Designing a minibinder against a glyoxalase

The target is a glyoxalase from the Terrabacteria group, possibly a single domain of it: MHRPRIQHVSIPRPPGPASADQARAFFTGVLGLPEKPVPASIASLDLVWFDVGDGTELHLFSEEPRDDSSGRHLCLEVDELDAVRARLVEAGYAPWDTTPIHNRPRFFCRDPFGNTIEYTTILGSYV

The starting 65-residue minibinder is: GPLTPRQEFRRALRRILRGVRLSAKQRRILRRVVQNQLRYLRDNPGASASFAIRELRNFVRQFRR

In silico complex, binder last:
């Protein structure tokens, strides 16, 4: 039996090369995610892609900005949670904590475009 | 007329920093936080300042004694 897996997540950034540079500075420069080439068939779209490991990708598509106060977010599992938090703080982002989950220390932080991202390390079963 | 979100954020920043003592490292980091939030509010018309102000308040509180 073969369960589906998440192949990528897509989140917005403003159109244009300035936000693409911001995405690279954040996702590669702060978080260490390698950039991936966008396929030739969609190369004319305003996209930036990143590798998040094991064949999973993060796509930054372009969208005119809008106010979005929802709790929508993606979660990145990281090996060194405190080091990631420290890199985000040093880069001028303001991580925040919320209700704890057993064996899943975590925090939230916005990216440069206002998207909410959760960061966690999985230490074991949450039950 | 009403304040723009960036004006609102700057007003809140002055209020939040009143009486706050910061190390040189904390001032560098705070400067980056402020720059990032102001850029965000500039580039996202219609964005509310309220989330940025809350993040700033929580961040600065970590430096108080």
């Amino acid at each position: 039996m073969h369960r589906p897996r998440i192949q990528h997540v897509s989140i917005p950034r403003p159109p244009g090369p300035a936000s693409a540079d911001q995405a690279r500075a954040f996702f590669t420069g702060v978080l260490g995610l390698p950039e991936k080439p966008v396929p030739a068939s969609i190369a004319s779209l305003d996209l930036v892609w990143f590798d998040v490991g094991d064949g999973t990708e993060l796509h930054l598509f372009s969208e005119e900005p809008r106010d979005d106060s929802s709790g929508r977010h993606l979660c990145l599992e990281v090996d060194e949670l405190d080091a990631v938090r420290a890199r985000l703080v040093e880069a001028g982002y303001a991580p925040w904590d919320t209700t704890p989950i057993h064996n899943r220390p975590r925090f939230f932080c916005r990216d440069p475009f206002g998207n909410t991202i959760e960061y966690t390390t999985i230490l074991g079963s949450y039950v | 007329g009403p304040l723009t979100p960036r004006q609102e954020f700057r007003r809140a920043l002055r209020r939040i920093l009143r009486g706050v003592r910061l190390s040189a490292k904390q001032r560098r980091i705070l400067r980056r936080v402020v720059q990032n939030q102001l850029r965000y509010l500039r580039d996202n018309p219609g964005a509310s300042a309220s989330f940025a102000i809350r993040e700033l308040r929580n961040f600065v509180r970590q430096f108080r004694r």

No binder here was made or tested; all structures and binding effects are predictions.

The first design makes the binder substitutions R32→Y + F51→L. R32, in helix 2, forms a salt bridge and a backbone hydrogen bond with target E90, while F51, in helix 3, rests on target W96 and R110. The pair is predicted to weaken binding greatly. No reliable binding pose emerges, perhaps because tyrosine cannot replace the charge pairing.

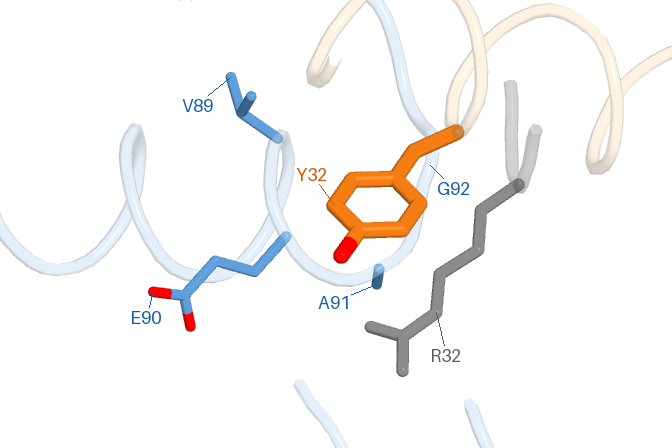
R32→Y near target E90 and A91, with the old side chain gray, the new orange and the target blue. Here and below, any dashes link polar atoms that lie close in one sampled model; the discussion ignores those that don't recur across predictions.

N36→H + Q37→G + N44→D comes next. In helix 2, N36 hydrogen-bonds to the backbone of target A91 and G92, and Q37 to target R110; loop residue N44 touches target P65. The calculation strongly disfavors this design. Its placement is uncertain, possibly because histidine alters the hydrogen-bond geometry and glycine loosens the helix.

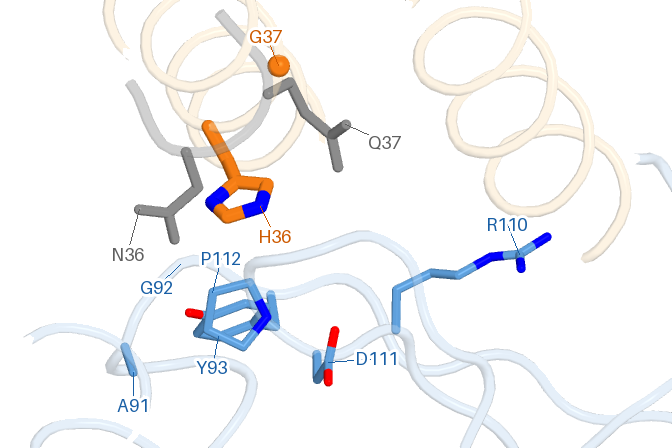
N36→H and Q37→G near target A91, G92 and R110.

Y40→H + E55→F replaces a helix 2 tyrosine lying on target R110, F113 and G114, and a helix 3 glutamate paired with R110. A much weaker binder is expected. It finds no dependable pose, plausibly because aromatic surface and a complementary charge are lost together.

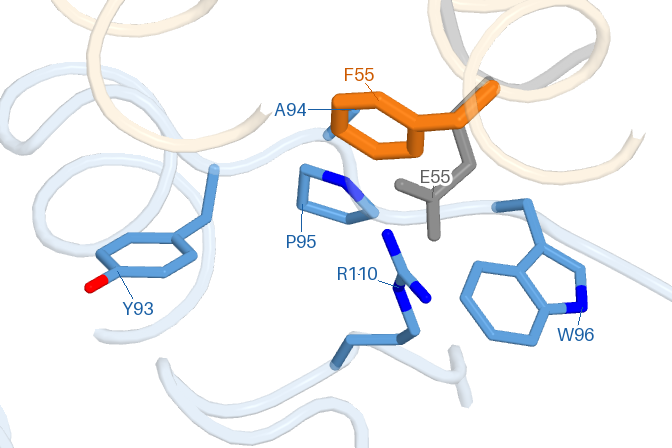
E55→F on the earlier pose, near target W96 and R110.

In I29→N + V33→Y + F59→W, helix 2 loses I29, on target V89 and E90, and V33, on G92; helix 3 loses F59, on V89 and A94. Binding is predicted to be severely impaired. With no clear pose, crowding by the larger rings is only a guess.

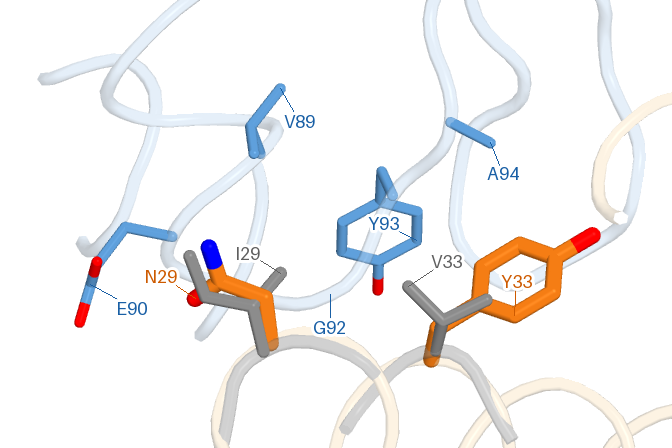
I29→N and V33→Y on the earlier pose, near target V89, E90 and G92.

V33→F + Q62→N alters the valine over target G92 and a helix 3 glutamine without lasting contacts. This design is expected to be a stronger binder and becomes the running best. F33 reaches target A94 as well as G92, and N62 grazes P95. Glycine's exposed backbone may suit a flat ring, though either substitution could be responsible.

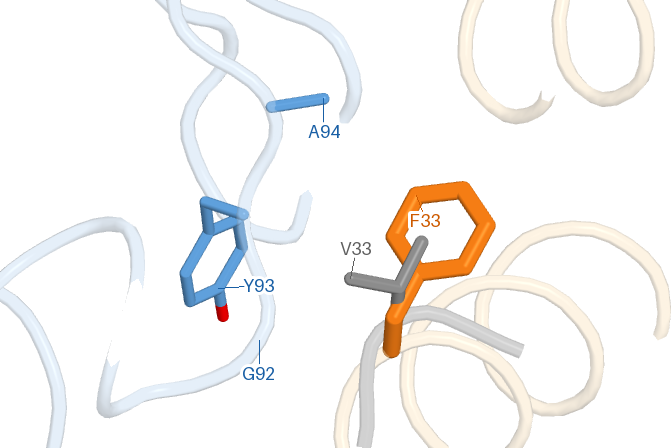
V33→F near target G92, Y93 and A94.

The next design adds N44→R + F51→D + N58→R. N44 touches target P65, F51 lies on R110, and N58, in helix 3, brushes W96. The calculation favors it, and it takes over as the running best. R44 keeps P65 and hydrogen-bonds to the target R66 backbone, R58 lies against W96 despite nearby R110, and binder N62 gains a hydrogen bond to target R85. D51 has no lasting contact, so the arginines' reach may outweigh the lost ring.

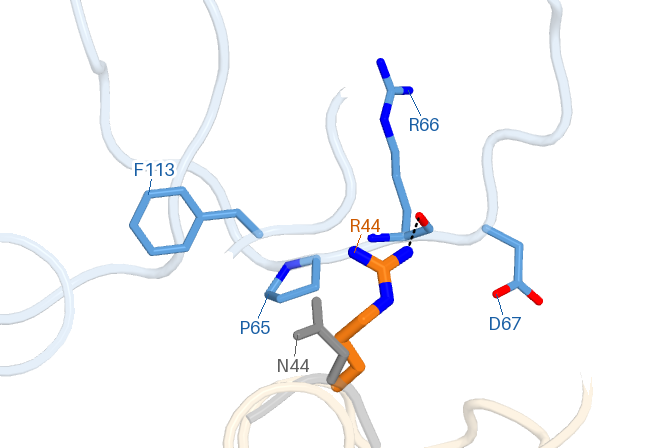
N44→R near target P65, R66 and F113.

L17→V + A47→Q + N62→Q changes noncontacting residues in helix 1 and the loop, plus the asparagine bonded to target R85 and the P95 backbone. The predicted binding is far weaker than that of the running best. Q62 loses those bonds and only skims target V89, suggesting that its longer side chain misplaces the amide.

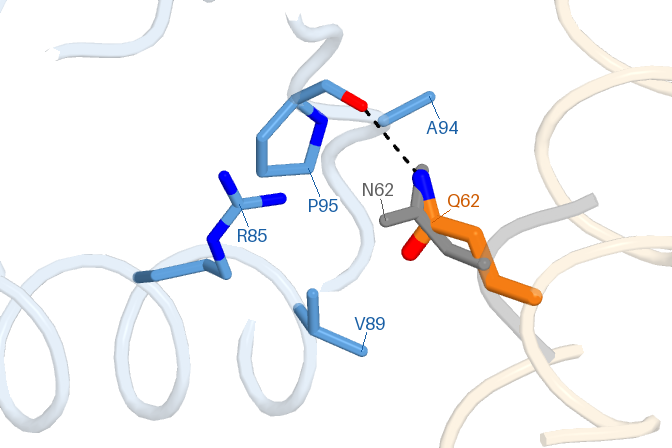
N62→Q near target R85, V89 and P95.

K25→N + I29→M + N36→Q falls within helix 2, where K25 pairs with target E90, I29 covers V89 and E90, and N36 bonds to the A91 and G92 backbone. The calculation disfavors it heavily. No credible pose remains; the lost charge or the lengthened amide could be to blame.

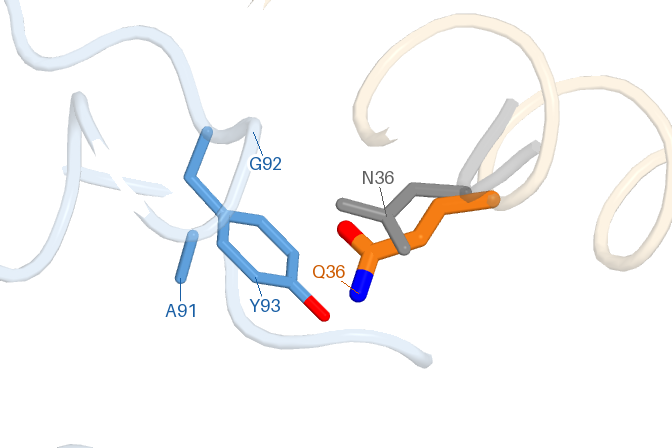
N36→Q on the earlier pose, near target A91, G92 and Y93.

R32→E + F33→L + Y40→P replaces helix 2 contacts with target E90 and A91, with G92, and with F113 and G114, respectively. This is expected to be a far weaker binder. Its pose is unresolved, probably because glutamate faces a like charge and proline disrupts the helix.

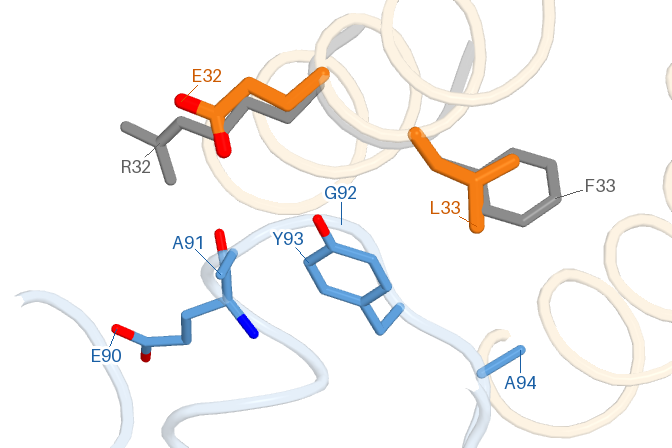
R32→E and F33→L on the earlier pose, near target E90 and G92.

D43→R + E55→Q exchanges a helix 2 aspartate that grazes target P14, Q22 and P65, and the glutamate paired with R110. Predicted binding is essentially unchanged, so the running best stays. R43 meets P14 and hydrogen-bonds to Q22, while Q55 still touches R110 and binder D51 takes over the salt bridge. These gains may offset the losses, which include the bond from binder N62 to target R85.

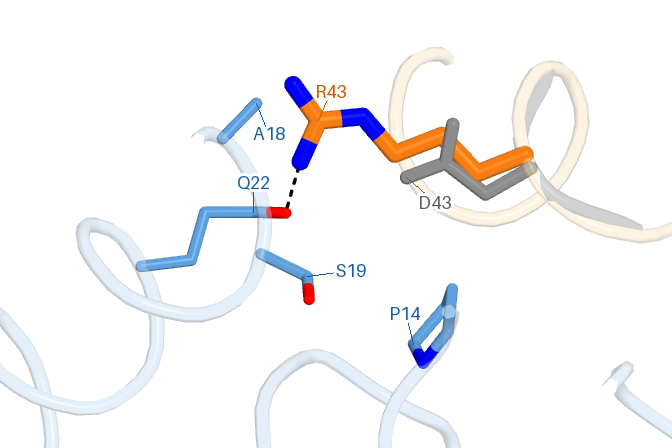
D43→R near target P14 and Q22.

I29→F + D43→E + F63→K alters the isoleucine on target V89 and E90, the lightly engaged D43, and a helix 3 ring that brushes V89. It is predicted to impair binding sharply. The binder has no settled placement, perhaps because position 29 lacks room for a ring.

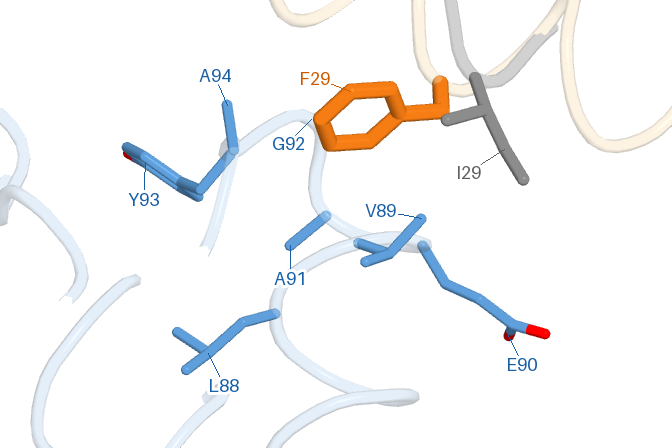
I29→F on the earlier pose, near target V89 and E90.

With R44→D + R54→A + F59→K, the binder gives up its loop contact with target P65 and R66, a helix 3 arginine near R110, and a ring skimming Y93 and A94. Much weaker binding is predicted. No trustworthy pose results. Aspartate cannot donate arginine's hydrogen bond, and lysine probably suits the nonpolar patch poorly.

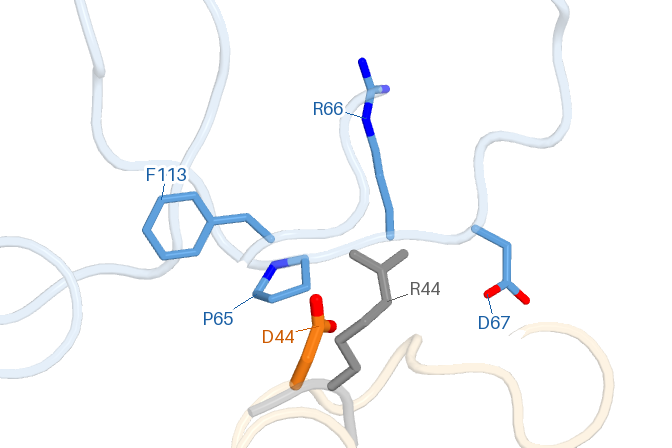
R44→D on the earlier pose, near target P65, R66 and D67.

K25→A + I29→R + R44→H replaces the lysine paired with target E90, the isoleucine on V89 and E90, and the arginine on P65 and R66. The design is strongly disfavored by the calculation. Its pose is indeterminate; R29 apparently cannot make up for K25, and histidine may not reach the target backbone.

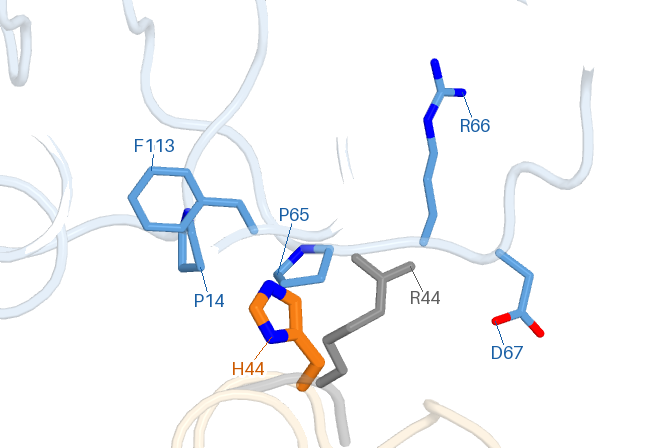
R44→H on the earlier pose, near target P65 and R66.

R44→I + R54→K + F63→I again changes the arginine on target P65 and R66, along with the helix 3 residues near R110 and V89. The result is expected to bind much more weakly. I44 touches target F113 instead, K54 and I63 make no lasting contact, and binder N62 loses target R85. Nonpolar packing seems a poor exchange for the hydrogen bonds.

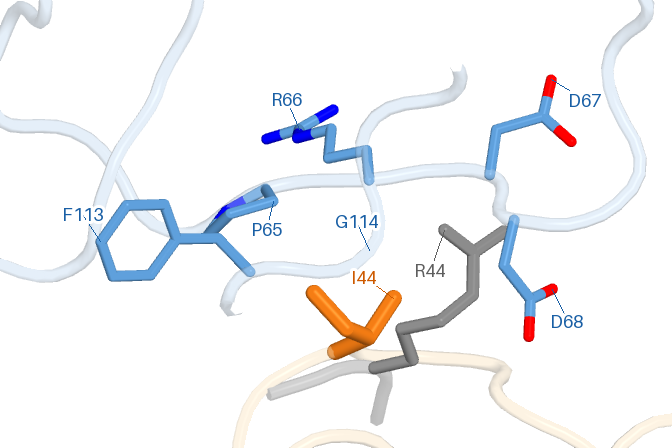
R44→I near target P65, R66 and F113, with the old binder laid onto the new pose.

I29→A + Q35→R + A47→Q trims the isoleucine on target V89 and E90 and changes noncontacting residues in helix 2 and the loop. It is predicted to strengthen binding and becomes the running best. A29 touches only E90, and R35 and Q47 stay clear of the target. Elsewhere, binder F59 settles on V89, D43 meets P14, and R44 bonds to the F113 backbone. The small alanine may allow closer seating, although its effect is not isolated.

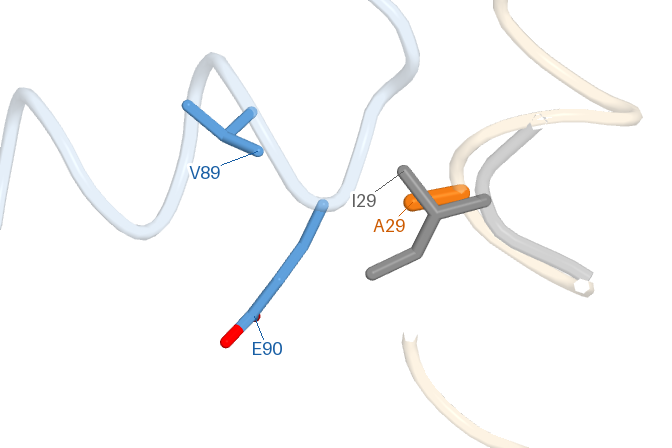
I29→A near target V89 and E90.

F33→V + E55→Q + N62→Q alters the ring on target G92, the partner of R110, and the asparagine engaging R85, V89 and P95. A large loss of binding is predicted. V33 keeps G92 and binder D51 pairs with R110, but Q62 loses the hydrogen bonds and binder F59 leaves G92 and Y93. Since E55→Q was tolerated alongside D43→R, the two reversions are the likelier causes.

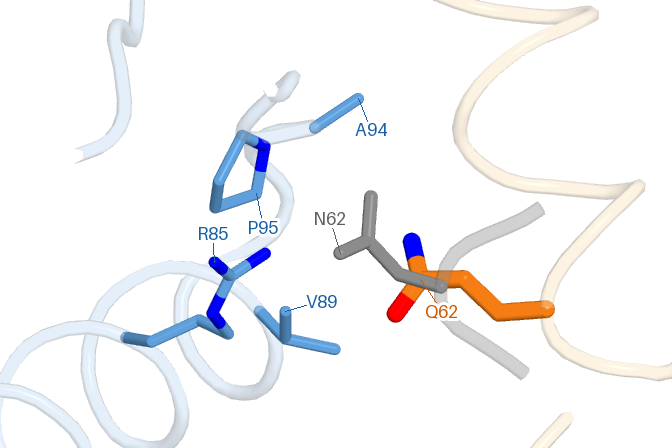
N62→Q near target R85, A94 and P95.

R32→L + E55→L + N62→Y removes polar contacts with the target E90 backbone, with R110, and with R85 and P95. This design is expected to be a weaker binder. L32 rests on target A91, L55 on A94 and W96, and Y62 on V89, while binder D51 again pairs with R110. The packing probably fails to repay the lost hydrogen bonds.

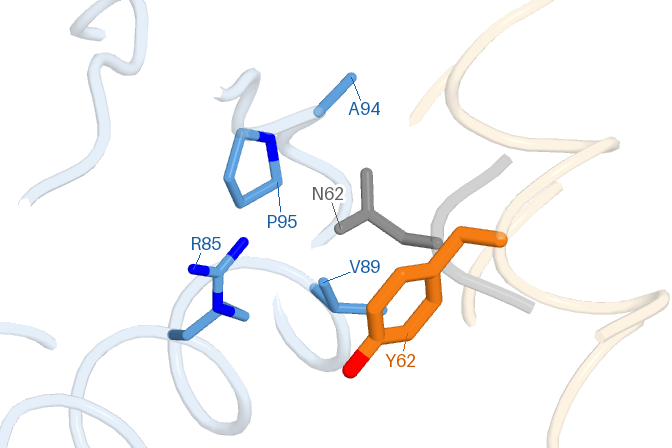
N62→Y near target R85, V89 and P95.

A24→P + A29→Q + R58→Q changes a noncontacting helix 2 alanine, the alanine on target E90, and the arginine on W96. The calculation disfavors it by a wide margin. Q29 hydrogen-bonds to E90 and touches V89, and Q58 lies on A94 and W96, but binder F59 loses V89 and N62 loses R85. Bulk at position 29 may displace helix 3, though the proline could also contribute.

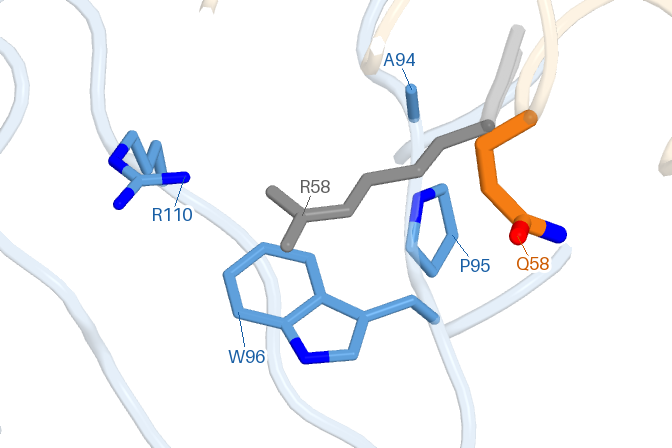
R58→Q near target A94, W96 and R110.

N36→T + Y40→R replaces the amide bonded to the target A91 and G92 backbone and the ring on F113 and G114. It is predicted to weaken binding drastically. No convincing pose is found; threonine may be too short, and arginine could be repelled by target R110.

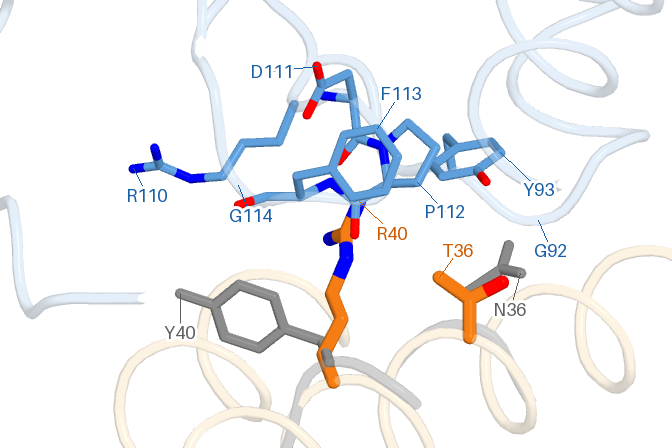
N36→T and Y40→R on the earlier pose, near target G92, R110 and F113.

The best design overall, expected to be a much stronger binder than the start, carries I29→A + V33→F + Q35→R + N44→R + A47→Q + F51→D + N58→R + Q62→N: GPLTPRQEFRRALRRILRGVRLSAKQRRALRRFVRNQLRYLRDRPGQSASDAIRELRRFVRNFRR

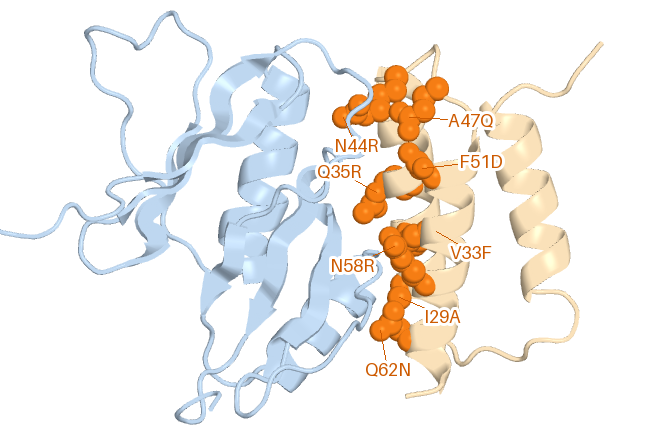
The final complex, with the target pale blue, the binder pale orange and substituted side chains as orange spheres.

The predictions favor a binder that grips the target stretch from V89 to W96 with helices 2 and 3. Helix 2 offers positive K25 and R32 to target E90, a small residue at 29, phenylalanine at 33 over G92, asparagine at 36 for the A91 and G92 backbone, and tyrosine at 40 against F113 and G114. In the loop, arginine at 44 reaches the target backbone at R66 and F113.

On helix 3, the calculation favors phenylalanine at 59 over target V89 to A94, arginine at 58 on W96, and asparagine at 62 for R85 and P95. Target R110 takes an acidic partner, binder E55 or, failing that, D51. The predictions argue against bulk at 29, resized amides at 36 and 62, helical prolines, and trading hydrogen bonds for nonpolar packing. Because substitutions always came in groups, each of these preferences remains an inference.